The target is a bacterial DinB-like domain-containing protein.

Target sequence: MHPVAAAATAMLDQCEAFIRTIPSDAYTVESRALKGGTIGKHIRHTLDHYRAALAACTGTIIDYDRRERDVPMETDPEAALRAIDDLRRAVEGLKRSDLASPVRIRVMVSGDGTEVELGSTLARELAFASHHAVHHHAMLGAIAEEVGVSVSQDFGKAPSTLSYERGMR

Starting nanobody, numbered sequentially along the chain: QVQLVESGGGLVQAGGSLRLSCAASGIIFSDYTMAWYRQDPGKQRALVARIFILGIPIYDDSVKGRFTISRDNAKNTVHLQMNSLKPEDTAVYYCNAELSLSSGEYWGQGTQVTVSS

The two are predicted to dock like this:
Amino acid sequence: MHPVAAAATAMLDQCEAFIRTIPSDAYTVESRALKGGTIGKHIRHTLDHYRAALAACTGTIIDYDRRERDVPMETDPEAALRAIDDLRRAVEGLKRSDLASPVRIRVMVSGDGTEVELGSTLARELAFASHHAVHHHAMLGAIAEEVGVSVSQDFGKAPSTLSYERGMR
Amino acid sequence: QVQLVESGGGLVQAGGSLRLSCAASGIIFSDYTMAWYRQDPGKQRALVARIFILGIPIYDDSVKGRFTISRDNAKNTVHLQMNSLKPEDTAVYYCNAELSLSSGEYWGQGTQVTVSS
């Protein structure tokens, strides 16, 4: 498996393990430390980035800023687990030629709604989705602490932080 | 009662196009990964295309660039747009629905596609 696909699979596995660890009624509890954030919202943001990147397999322009309405995975942990399994299977189906494919992204660059299109590769955008996921996993770790659930000491840490702590840099 | 009903098969000349449709009932359609398989006589069914619950498609290499799978969750339908058809695309095409995280799956009865030279 390509290292970028393996990293994406590992982040998705972290999401699954986290959901299976927490009490189901904690999924939508609003965090005081994170001012109204919920586990469900952070899971959704991680999964939305992977979904947006993988949609480029059809030649569509990647749009990380598009928000869908009525997203079951934000409030229903079983729906999130199904989406995670879905994304994992899609990542596992990627070939090296798919990962090298040129893609286009659309991004809003200012609060006035200005958008630009940028060129990239699918591998680069999957790596971005995985780096973005670190942010949300750190927030999940904070929420887990609020609800009295233990998570791995390494959960939510960037790869470069883990490499440094293990003496690999 | 779960039903998957295919339509849109038929006879077409090489280079032509067909659009297959599959209407699903008796399931929560948005929870299912949908797929099209095809089968030559005496062979096992082979994956043609799959579309995951989040709308991500995958294709067998033999149809990539020619076939497009899509789904409409509001209408509980999945489609296969087949362009640039070749005689080797001749097969019975089956709709498949698979529930993520389980071994539960359903099959349609199949629709014949015949591509003549």

All structures and binding effects here come from computational prediction, not measurement.

## Binder L99

Does L99→P increase predicted binding, decrease it, or leave it unchanged? It increases it, and this variant becomes the current lead. In CDR3, the leucine only grazes target R82, and the proline only grazes target R89. Contacts explain little here; proline may instead stiffen the loop in a useful shape.

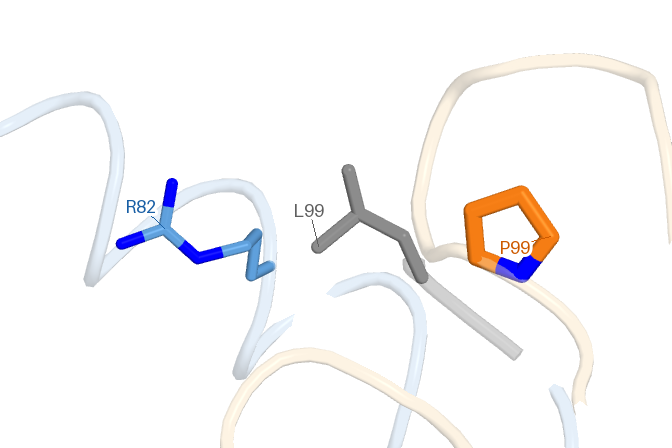
L99→P near target R82, with the old side chain gray, the new one orange and target residues blue. These views use one predicted model apiece and draw its polar contacts as dashes; a bond that most other predictions lack is treated as absent in the text.

## Binder D31

Is D31→R good or bad for predicted binding? Good, so it is carried forward. This CDR1 aspartate forms a salt bridge with target R82. Arginine still lies against R82 but brings like charges together. The contacts leave the gain unexplained, though the salt bridge is evidently dispensable.

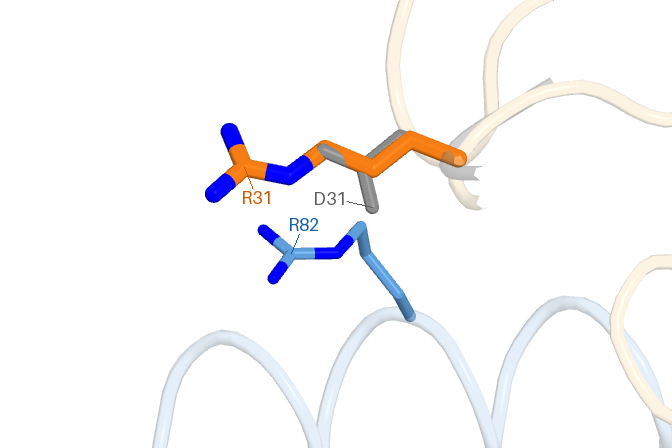
D31→R beside target R82.

## Binder S100

What happens to binding in the S100→L variant? It is predicted to fall sharply, and the mutation is dropped. The CDR3 serine rests against target R82 and hydrogen-bonds to its backbone and to target D85. Leucine's side chain cannot make those bonds, which may matter in this background, but the variant has no reliable placement to inspect.

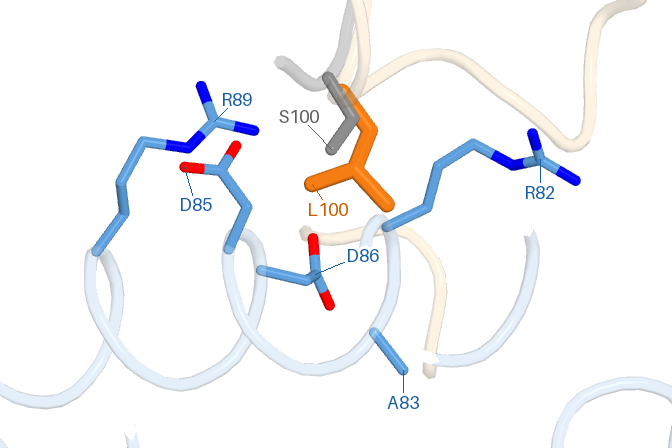
S100→L overlaid on the earlier pose, with target R82, D85, D86 and R89.

## Binder L101

Would L101→P make a better or a worse binder? A worse one, by prediction, so leucine stays. It nestles against target L81, R82 and D85 and forms a backbone hydrogen bond with D85. Proline barely reaches D85, and binder S100 loses its packing against R82. With less reach and no backbone NH, proline probably cannot anchor this part of CDR3.

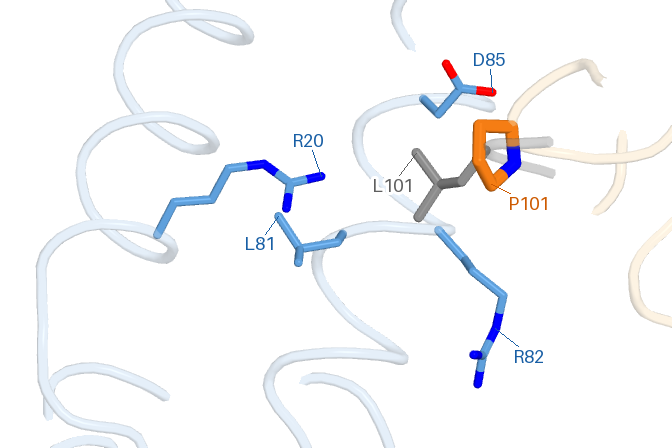
L101→P with target L81, R82 and D85.

## Binder I58

Is I58→L likely to make the binder stickier? Yes, likely stickier, and it joins the current lead. This CDR2 isoleucine has no steady target contact, whereas leucine settles against target G93, and binder P57 gains contact with target C57. Branching farther from the backbone may let leucine reach the helix surface that glycine leaves open.

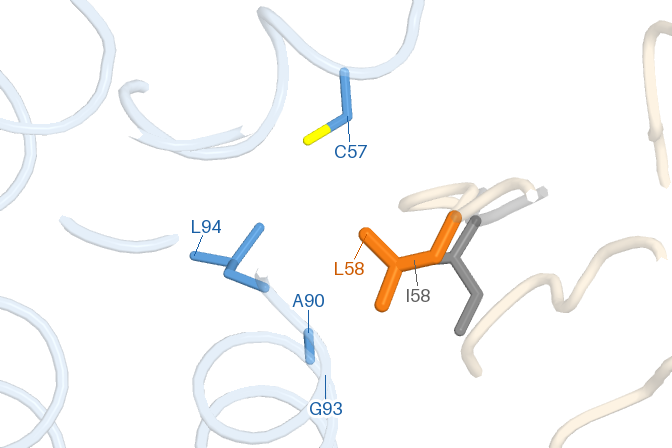
I58→L with target C57, A90 and G93.

## Binder I56, P99 and S100

Together, do I56→L, P99→L and S100→K raise, lower or preserve predicted binding? They lower it greatly, and none is kept. In the current lead, CDR2's I56 touches target L54, C57 and A90, P99 makes a backbone hydrogen bond with target R89, and S100 bonds to target D85. The variant cannot be placed with confidence, and no single mutation can be blamed.

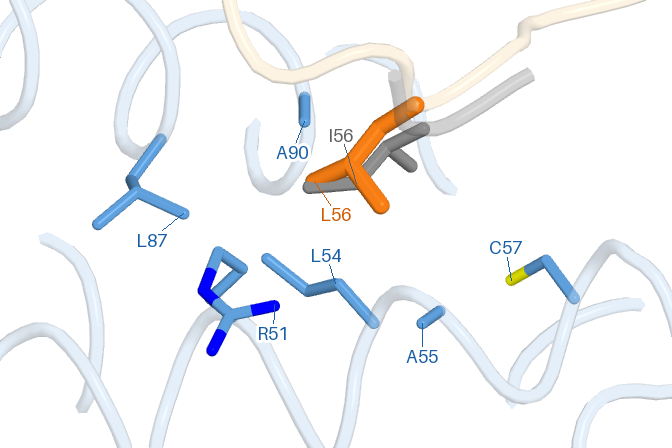
I56→L with target L54, C57, L87 and A90.

## Binder T33

Good or bad for binding: T33→I? Good, in the prediction, and it is retained. The CDR1 threonine now only brushes target D86. Isoleucine lies against target R89, while binder L58 gains contact with target A90. The larger hydrophobic side chain plausibly suits the nonpolar stem of that arginine.

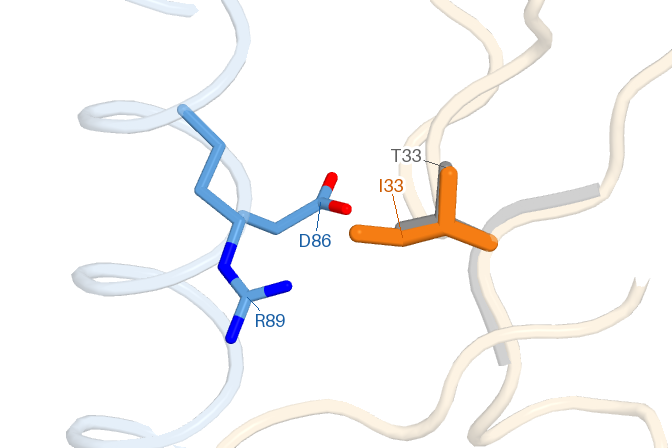
T33→I with target D86 and R89.

## Binder I56

Where does binding go with I56→T? Far down, the prediction says, so isoleucine remains. It covers target L54, C57 and A90, whereas the threonine variant has no dependable pose. Threonine keeps the branching but is shorter and carries a hydroxyl, probably a poor match for this nonpolar patch.

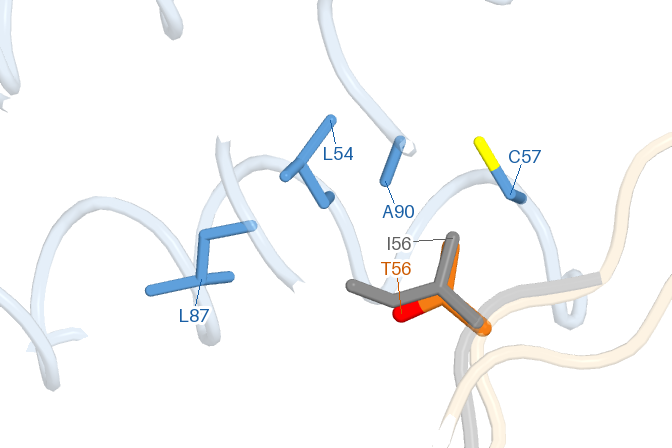
I56→T overlaid on the earlier pose, with target L54, C57, L87 and A90.

## Binder R31, I56 and P99

Do R31→K, I56→V and P99→K together make a better or a worse binder? A worse one is predicted, and all are discarded. K31 still meets target R82, V56 still touches target L54, C57 and A90, and K99, like proline, only skims target R89. A looser fit or a floppier loop could be responsible, but the contacts do not say.

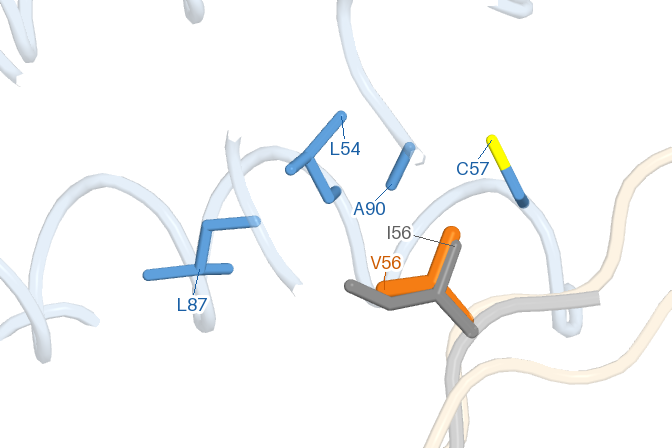
I56→V with target L54, C57, L87 and A90.

## Binder P57

Should P57→Y make the binder stickier? No, predicted binding is about unchanged, and the current lead stands. Proline in CDR2 touches target C57 and T58; tyrosine keeps only T58. Elsewhere, binder L54 gains contact with target D86 and P99 bonds to target R89, but I56 loses target C57 and S100 its bond to target D85. These shifts may roughly cancel.

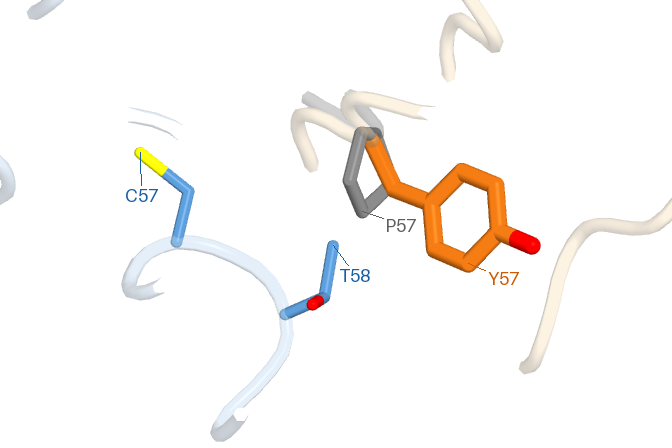
P57→Y with target C57 and T58.

## Binder L54

Is predicted binding increased, decreased or unchanged by L54→Q? Greatly decreased, so leucine is kept. This CDR2 residue sits among target R51, A83 and L87, with backbone hydrogen bonds to target R51 and D86. The glutamine variant finds no trustworthy position. Its polar amide presumably fits badly in a largely hydrophobic site.

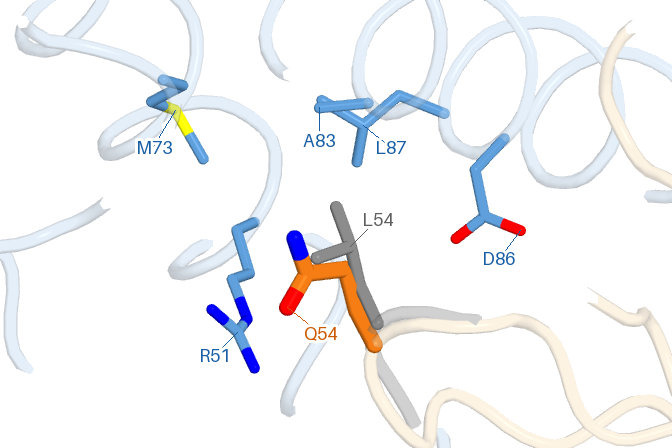
L54→Q overlaid on the earlier pose, with target R51, A83, D86 and L87.

## Binder P99

Is P99→Y good or bad for predicted binding? Bad, and proline stays. Either residue merely grazes target R89, but their surroundings differ. Binder S100 gains a backbone bond to R89, while I33 loses its contact there, and L101 loses both target L81 and its backbone bond to target D85. This suggests that proline helps position its neighbors.

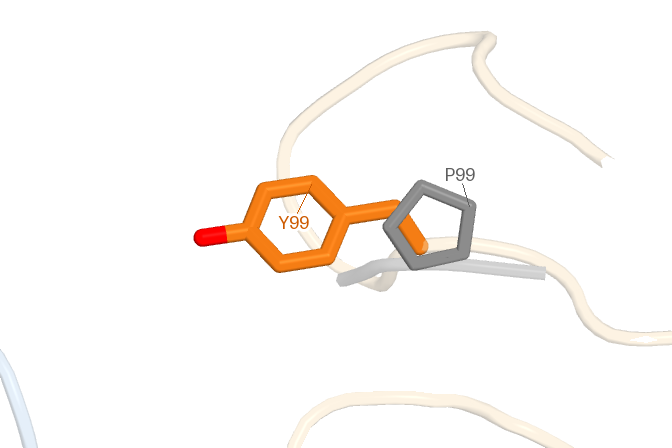
P99→Y, with no target residue close enough to draw.

## Binder G55

What happens to binding with G55→D? It likely stays about level, and the mutation is not adopted. Glycine and aspartate both make only glancing contact with target T58, so this CDR2 position seems to have room for a charge but no partner for it.

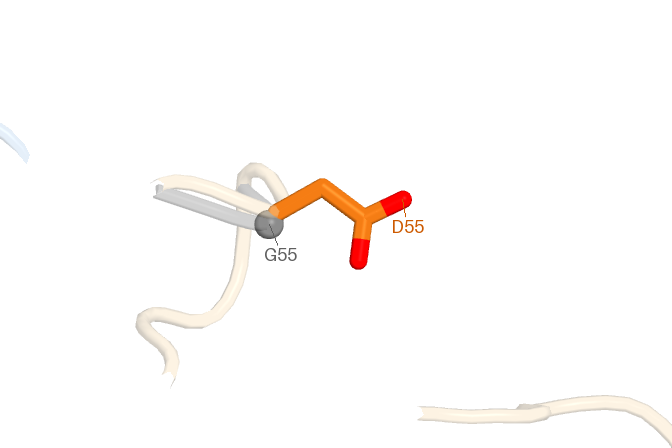
G55→D, with no target residue near enough to show.

## Binder I53, P57 and S100

Do I53→T, P57→I and S100→L together give a better or a worse binder? A better one is predicted, and it becomes the current lead. In CDR2, T53 keeps isoleucine's packing and backbone bond with target D86 and adds a side-chain hydrogen bond. I57 holds target T58 but loses target C57, which binder L58 now touches. L100 trades serine's bond to target D85 for packing against target R82, D85 and D86.

Recall that S100→L alone is strongly unfavorable in an earlier background. Its effect appears to depend on the surrounding residues, and credit here belongs to the combination.

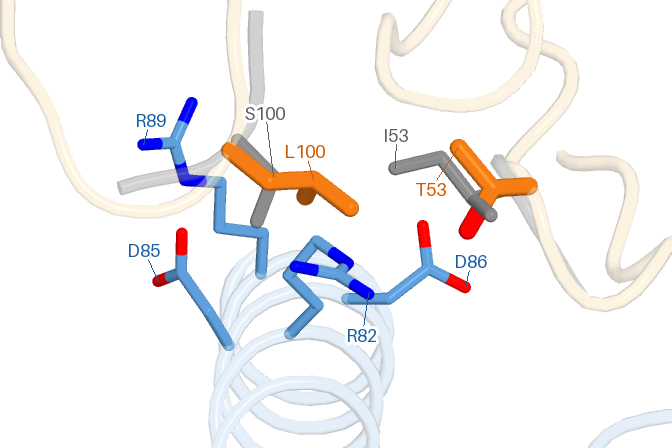
S100→L and I53→T with target R82, D85, D86 and R89.

## Binder L100

Is L100→T likely to make the binder stickier? No, it is likely about the same, so leucine remains. Leucine spans target R82, D85 and D86; threonine concentrates on R82, touching it and hydrogen-bonding to it, while binder L101 loses its packing against D85. Polar bonding seems to compensate for lost surface contact.

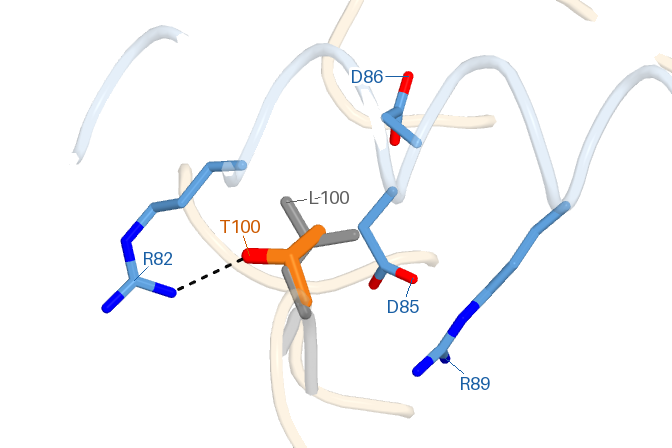
L100→T with target R82, D85, D86 and R89.

## What the target wants

The best design carries D31→R, T33→I, I53→T, P57→I, I58→L, L99→P and S100→L. It is predicted to bind far better than the starting nanobody, with a confidently modelled interface.

Final sequence: QVQLVESGGGLVQAGGSLRLSCAASGIIFSRYIMAWYRQDPGKQRALVARIFTLGIILYDDSVKGRFTISRDNAKNTVHLQMNSLKPEDTAVYYCNAEPLLSSGEYWGQGTQVTVSS

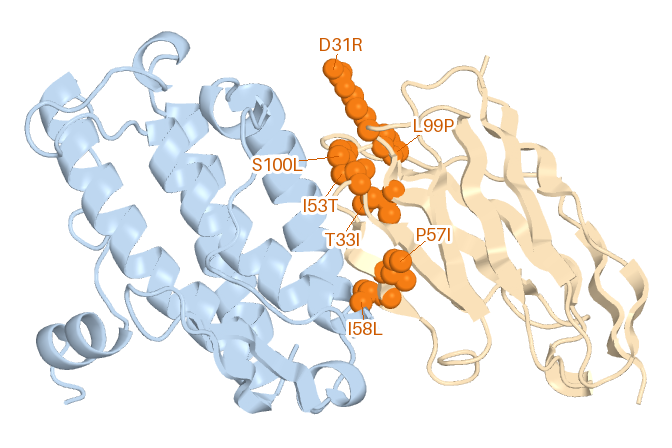
The final complex, with the target pale blue, the binder pale orange and side chains that differ from the start as orange spheres.

The predictions favor hydrophobic CDR2 side chains across the target's helices: binder L54 against target A83 and L87, binder I56 against target L54 and A90, and binder L58 against target G93. Along the charged helix face, they favor binder I33 against target R89 and binder L101 against target L81, R82 and D85, with proline at binder 99 and arginine over aspartate at 31.

Binder T53 hydrogen-bonds to target D86, binder F52 covers target D86, R89 and A90, and binder D61, K64 and E98 form salt bridges with target K95, D98 and R89, respectively, though none is tested alone. Binder positions 55 and 57 appear tolerant, and 100 accepts leucine or threonine in the final background. The predictions argue against polar replacements at binder 54 and 56, proline at 101, and giving up proline at 99.